# Side-chain recognition between a minibinder and a transposase

The target was a transposase from Pseudomonadota, possibly a single domain of it.

Target sequence: MPMDIDGLSFEELLELNQRVVARLKMLESMQAHLEMMRFHPGQRVSFAHQGGRLMGTVVKYNRKTVTVVTDNHQSWNVPPHLLSPVKDARPTQPQQPTSDKKQLR

Starting minibinder: NPFPIRKVSRRRVEEQARKLREEGGYSPEEIEEIIEGYLAYYPSDQEYSDEEILFFLKEYVKQRRAQ

The two are predicted to dock like this:
């Protein structure tokens, strides 16, 4: 049905608005996911920490962050815009993190 | 609400993957790899709509093919 909003009732407009808001939220979720997918599971990555860089392996996609297990076996949830790829040889398999999890802002 | 958000299960992932099979252009081996990859690398406690799951599966296939 073509969208003629001027012909819609109050109730129809309310329903349309709710659907539009829900659709926008879904599209934002998909866009955030695309940003994370720049990095694949098992990929070697690095990120900045306290004046140096930590290196690790991508192991999971969260809602807006990627979980990286660093070479010292710590688990970090890192926003994808803070990750850089590493060209060196990757580990044979991702390792299980310790129970400590850290959040990079 | 036509886009319900609820926890993602193996069954829901398999249902969305079946839609990829129906579209064509995906081998049965790719479909199985996508299902297992999704379940291995996406937390099971995330809540997504069916449309989001289908989108993520399609993007995962693109990622795998680019490797």
């Amino acid at each position: 049905m073509p969208m003629d909003i001027d012909g819609l009732s109050f109730e129809e407009l309310l329903e349309l608005n709710q659907r539009v808001v829900a659709r926008l939220k879904m599209l934002e979720s998909m866009q955030a996911h695309l940003e994370m997918m720049r990095f694949h599971p098992g990929q070697r990555v690095s990120f900045a920490h306290q004046g140096g860089r930590l290196m690790g392996t991508v192991v999971k996609y969260n809602r807006k962050t990627v979980t990286v297990v660093t070479d010292n076996h710590q688990s970090w949830n890192v926003p994808p815009h803070l990750l850089s790829p590493v060209k060196d040889a990757r580990p044979t398999q991702p390792q299980q993190p310790t129970s400590d999890k850290k959040q990079l802002r | 609400n036509p886009f319900p958000i609820r926890k993602v299960s193996r069954r829901r992932v398999e249902e969305q993957a079946r839609k990829l099979r129906e579209e064509g252009g995906y081998s049965p081996e790719e479909i199985e790899e996508i299902i297992e990859g999704y379940l291995a690398y996406y937390p099971s406690d995330q809540e997504y709509s069916d449309e989001e799951i289908l989108f993520f599966l399609k993007e995962y296939v693109k990622q795998r093919r680019a490797q």

All structures and binding outcomes described here were predicted by computation, and none was measured.

## Design 1: Ile35Thr

Ile35, in the binder's second helix, made no steady contact with the target. The Ile35Thr form was predicted to perform on a par with the running best, the starting design, and was not kept. Threonine also stayed clear of the target, which probably explains why added polarity mattered so little.

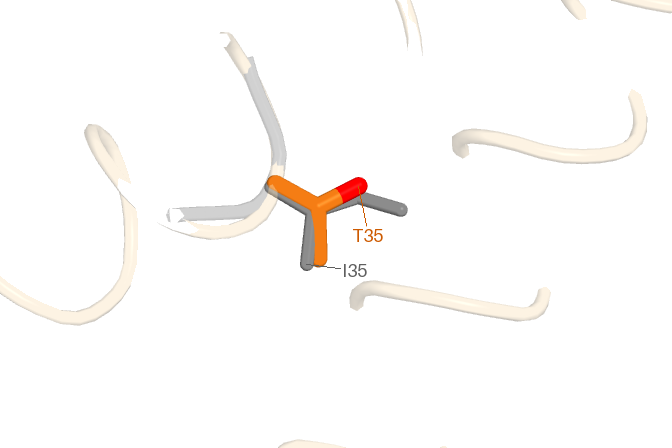
Ile35Thr, with the old side chain gray and the new one orange; target residues, blue in the close-ups, are too distant to appear here. In every panel, a dashed line is a polar contact in that particular model; the discussion ignores those that don't recur across predictions.

## Design 2: Gln16Met + Phe56Ile

Gln16, in the binder's first helix, had no lasting target contact, while Phe56, in the third, rested against the target's His33. The modelled verdict was detrimental, and the pair was discarded.

Met16 remained off the interface. Ile56 touched target Met30 and His33, and binder Phe55 reached Leu27, but the binder lost contacts with Asn62 and His40 and a hydrogen bond to Ser29. A branched side chain may have replaced the flat ring poorly, although this design could not separate the mutations.

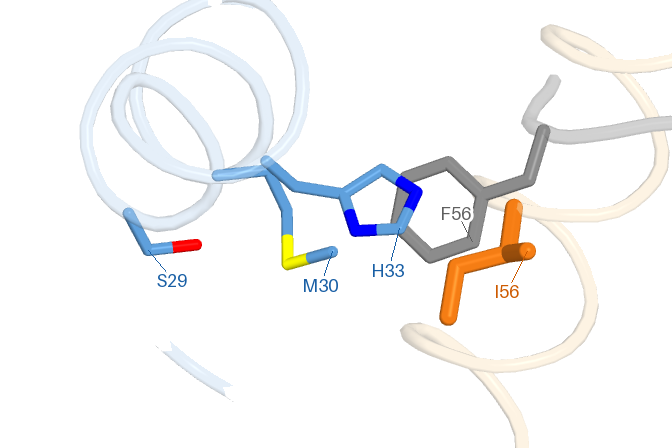
Phe56Ile beside target Ser29, Met30 and His33.

## Design 3: Phe56Tyr

This mutation added a hydroxyl to the binder ring lying against target His33. The prediction was a large loss, and the running best stood. No reliable binding arrangement emerged, so contacts offered no explanation. Possibly the ring's tip had little room for a polar group.

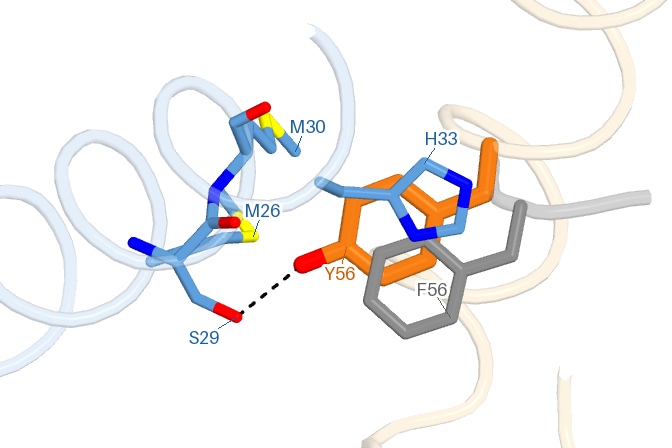
Phe56Tyr with target Met26, Ser29, Met30 and His33.

## Design 4: Glu59Asp

Glu59, in the binder's third helix, leaned on the target's Leu34. The Glu59Asp form was predicted to perform far worse than the running best and was dropped.

Its position on the target was uncertain. Aspartate keeps the charge but has one methylene fewer, so it may have offered leucine too little nonpolar surface. It is also less favorable in a helix.

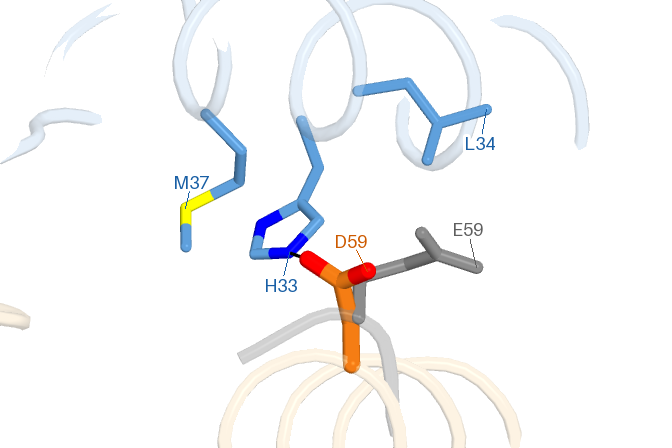
Glu59Asp near target His33, Leu34 and Met37.

## Design 5: Pro43Leu + Glu52Lys

The binder's loop residue Pro43 sat against target Tyr61 and Asn62. Glu52, in its third helix, touched target Met26 and hydrogen-bonded to Ser29. The computed verdict was strongly detrimental, and neither mutation was retained.

The binder could not be placed with confidence. Leucine might have crowded the loop, or lysine might have been repelled by this arginine-bearing face of the target.

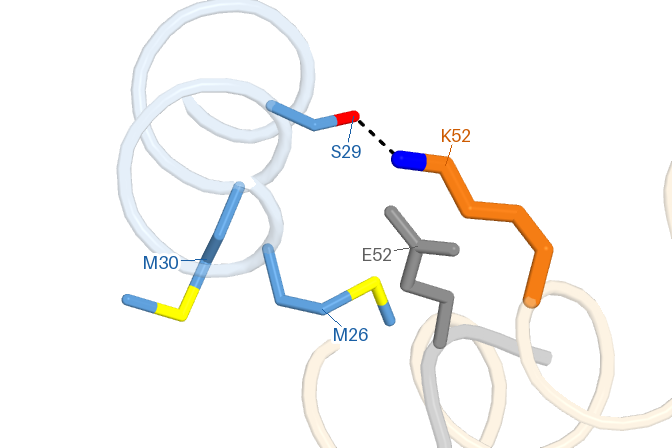
Glu52Lys beside target Met26, Ser29 and Met30.

## Design 6: Tyr42His

Tyr42, in the loop after the binder's second helix, hydrogen-bonded to target His33 and nestled against both His33 and Tyr61. The model returned a loss, leaving the running best unchanged.

Histidine preserved all these interactions. Elsewhere, binder Pro43 gained contact with target Lys60, and binder Gln67 parted from target His40. The contacts did not clearly explain the loss, but the smaller, more polar ring may have filled the space less well.

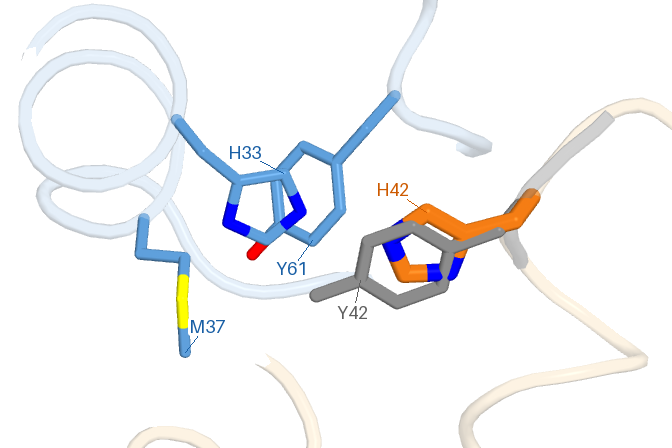
Tyr42His among target His33, Met37 and Tyr61.

## Design 7: Tyr48Phe + Phe55Glu

The binder's loop residue Tyr48 lay against target Arg63, and Phe55, in its third helix, covered target Met30 and Leu34. This form was predicted to perform far worse than the running best and was set aside.

No dependable complex was obtained. Placing a carboxylate on a hydrophobic patch seemed the likelier cause, since burying charge is costly, but neither mutation was tested alone.

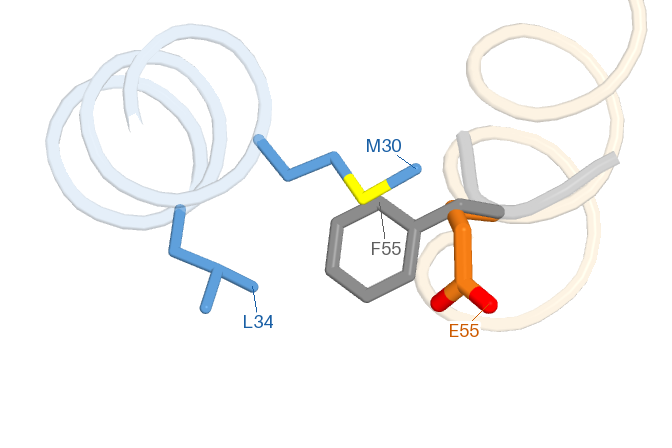
Phe55Glu, overlaid on the earlier design's pose, with target Met30 and Leu34.

## Design 8: Glu47Asp

Glu47, in a binder loop, hydrogen-bonded through its backbone to target Arg63. The mutation was inconsequential in the prediction and was not adopted. Asp47 kept both the bond and the charge. Side-chain length probably mattered little because the main chain made the contact.

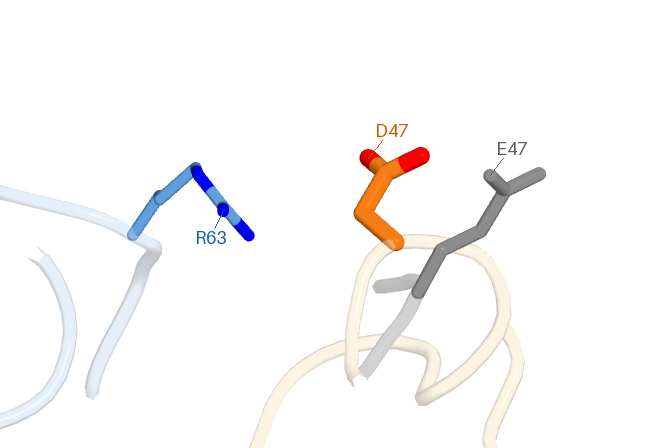
Glu47Asp beside target Arg63.

## Design 9: Pro43Ser

Serine replaced the binder's loop proline, which had rested on target Tyr61 and Asn62. The predicted verdict was a gain, and this design became the running best.

Ser43 formed a backbone-to-backbone hydrogen bond with target Tyr61, a strand residue already bonded in that way to binder Tyr41. Unlike proline, serine has a backbone NH, which may have let the loop pair more fully with the strand. Leucine also has one, but in design 5 it brought more bulk and a second mutation.

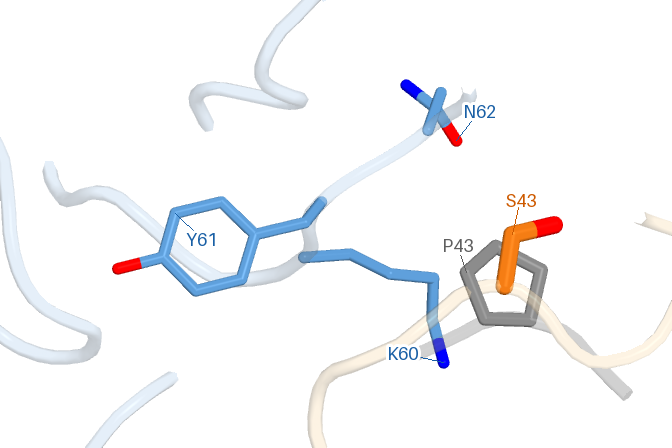
Pro43Ser alongside target Lys60, Tyr61 and Asn62.

## Design 10: Ile35Val + Phe56Ile

In the new running best, binder Ile35 still lacked a steady target contact, while Phe56 touched both Met30 and His33 of the target. The doubly mutated form was predicted to perform far worse and was rejected.

Val35 stayed away from the target, and Ile56 retained only His33. Binder Glu51 lost its salt bridge to target Arg23 and its contact with Met30, and binder Gln63 lost its hydrogen bond to target Tyr61. These widely spaced losses suggested that the third helix had shifted.

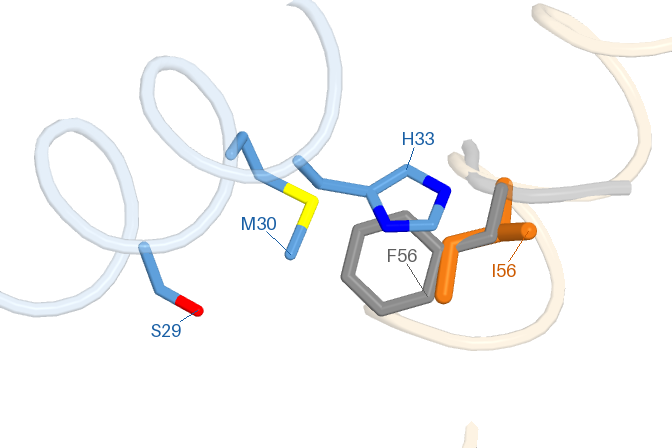
Phe56Ile in the double mutant, with target Ser29, Met30 and His33.

## Design 11: Phe56Ile

Here isoleucine alone replaced the binder ring that touched target Met30 and His33. The modelled effect was detrimental, and phenylalanine stayed.

Ile56 reached both residues. Binder Glu52 gained a salt bridge to target Arg63 but lost its hydrogen bond to Ser29, and binder Glu51 left target Met30. Hydrophobicity alone was apparently insufficient at position 56. The steeper decline in design 10 hinted that Ile35Val had added a cost there, perhaps within the binder's fold.

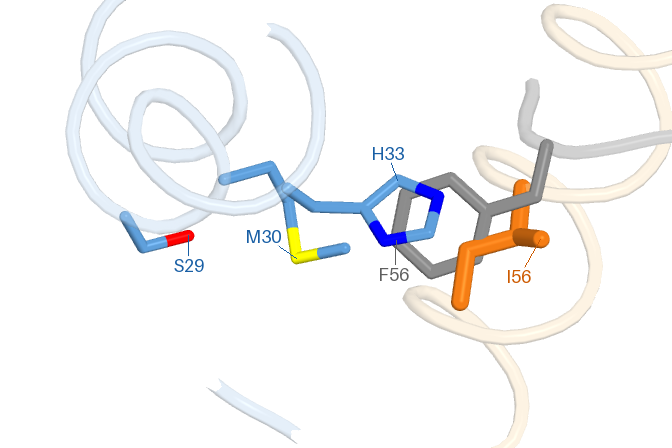
Phe56Ile alone, facing target Ser29, Met30 and His33.

## Design 12: Phe56Tyr

Tyrosine was tried at the same Met30 and His33 site on the target, now with Ser43 in the binder. The computed result was a large loss, and the mutation was discarded.

Tyr56 kept both contacts and binder Glu52 formed a salt bridge with target Arg63, while binder Tyr60 lost touch with target Met37. These changes hardly accounted for so large a decline. Together, the substitutions at position 56 suggested a site suited to a flat ring with no polar tip.

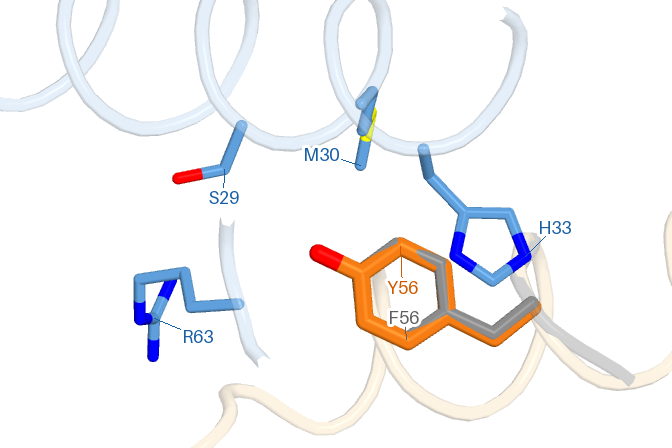
Phe56Tyr with target Ser29, Met30, His33 and Arg63.

## Design 13: Glu47Tyr + Glu51Pro

Binder Glu47 made a backbone hydrogen bond to target Arg63. Glu51, early in the binder's third helix, formed a salt bridge with target Arg23 and lay across Met26 and Met30. This form was predicted to fare far worse than the running best and was not kept.

The model found no convincing placement. Proline removed the salt-bridging group and could have distorted the helix, but the tyrosine may also have contributed.

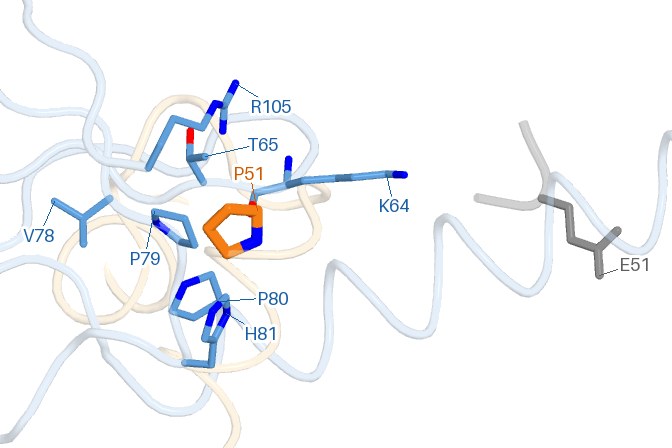
Glu51Pro, overlaid on the earlier design's pose, with target residues including Lys64, Thr65, Pro80 and His81.

## Design 14: Glu51Leu + Glu52Asn

Both binder glutamates touched target Met26 and Met30, with Glu51 also pairing with Arg23 and Glu52 hydrogen-bonding to Ser29. The predicted verdict was strongly detrimental, so both glutamates remained.

The binding mode was unresolved. Glutamate can lay its methylenes against methionine while its tip reaches a polar partner. Neither leucine nor the shorter asparagine was likely to serve both roles, though their separate effects were unknown.

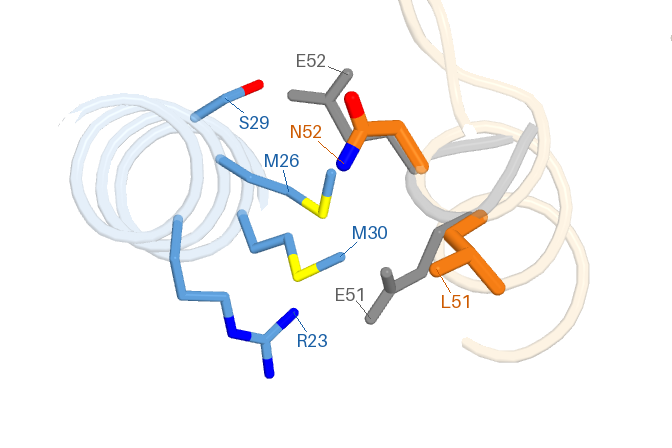
Glu51Leu + Glu52Asn, overlaid on the earlier design's pose, with target Arg23, Met26, Ser29 and Met30.

## Design 15: Tyr42Trp

This mutation enlarged the binder ring that hydrogen-bonded to target His33 and touched His33 and Tyr61. The prediction showed a large loss, and tyrosine was retained.

Trp42 kept those interactions and reached target Met37, while binder Tyr41 gained packing against target Tyr61. However, binder Ala40 lost its backbone hydrogen bond to target Lys60. The bulkier ring may have displaced the adjoining backbone. Since histidine also fell short, tyrosine's size and shape appeared to fit best.

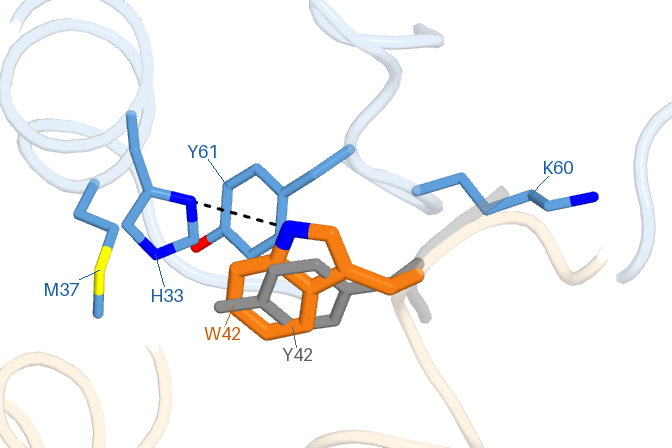
Tyr42Trp among target His33, Met37, Lys60 and Tyr61.

## Design 16: Tyr41Phe + Gln63Glu

Tyr41, ending the binder's second helix, touched target Pro41 and Pro94 and paired with the backbone of Tyr61. Gln63, in the binder's third helix, rested on target Met37 and His40 and hydrogen-bonded to Tyr61 and the backbones of Met37 and Phe39. The mutated form was predicted to perform far worse than the running best and was dropped.

Phe41 lost only the Pro94 contact. Glu63 kept its packing but exchanged glutamine's hydrogen bonds for one to His40, and binder Tyr60 left target Met37. Glutamate cannot donate to a backbone carbonyl as an amide can, making it the likelier, though unproven, cause.

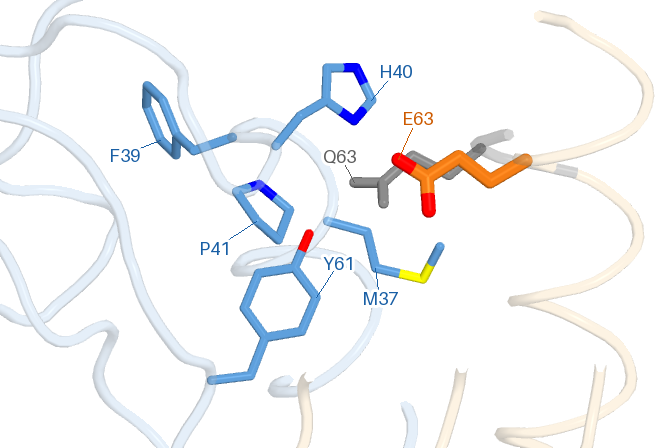
Gln63Glu with target Met37, Phe39, His40, Pro41 and Tyr61.

## Design 17: Tyr48Leu + Tyr60Phe

The binder's loop residue Tyr48 lay against target Arg63, and Tyr60, in its third helix, against target Met37. The modelled verdict was beneficial, and both mutations entered the running best.

Leu48 only grazed target Ser29, and Phe60 scarcely reached Met37. Binder Gln46 traded packing on target Arg63 for a hydrogen bond to the backbone of Tyr61, and binder Glu59 gained contact with target His33. The benefit was therefore probably indirect, perhaps from the loop and helix settling differently, and could not be assigned to either mutation alone.

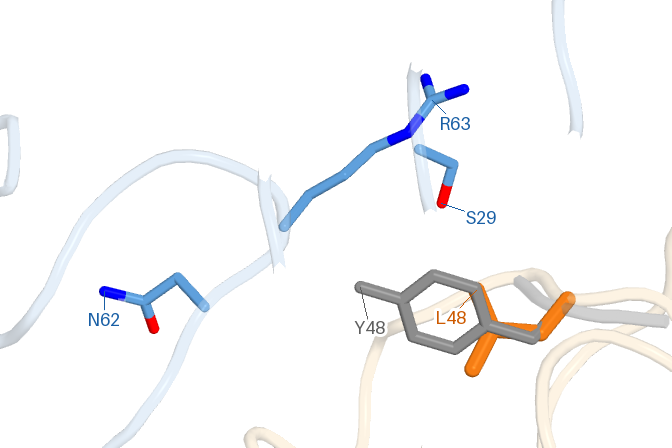
Tyr48Leu near target Ser29, Asn62 and Arg63.

## The final design

Design 17 was the best overall, carrying Pro43Ser + Tyr48Leu + Tyr60Phe. It was predicted to perform far better than the starting design, with a confidently modelled interface.

Final minibinder: NPFPIRKVSRRRVEEQARKLREEGGYSPEEIEEIIEGYLAYYSSDQELSDEEILFFLKEFVKQRRAQ

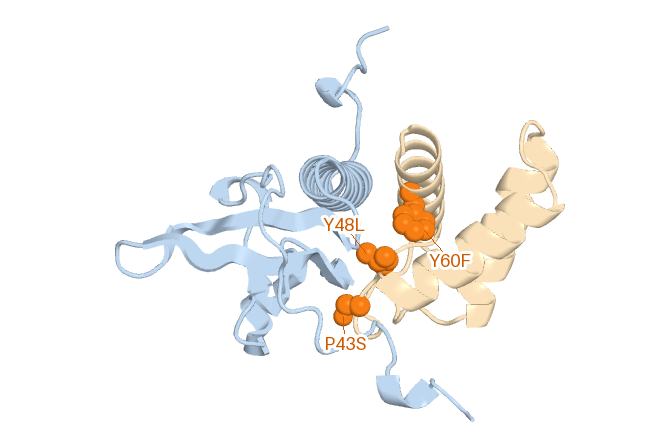
The final complex, with the target pale blue, the binder pale orange and the side chains that differ from the start as orange spheres.

## What the predictions favored

Along the target's helix, the predictions favored binder phenylalanines at 55, over Met30 and Leu34, and at 56, over Met30 and His33. Long acidic side chains suited the surrounding binder positions: Glu51 reached target Arg23, Glu52 reached Ser29, and Glu59 lay on His33 and Leu34.

At the target's strand, they favored backbone hydrogen bonding, from binder Ala40 to Lys60 and from binder Tyr41 and a small Ser43 to Tyr61, whose backbone also bonded to binder Gln46. Binder Tyr42 bridged target His33 and Tyr61, and the neutral amide of binder Gln63 engaged the backbones of target Met37 and Phe39. Leu48 and Phe60 were favored as a pair despite little direct contact.

The clearest changes to avoid in the binder were isoleucine or tyrosine at 56, aspartate at 59, and histidine or tryptophan at 42. Charge at 55 or 63 and replacement of Glu51 or Glu52 were also disfavored, though tested only in paired mutations. Across these predictions, a close fit of shape and hydrogen bonding seemed to matter more than added contacts.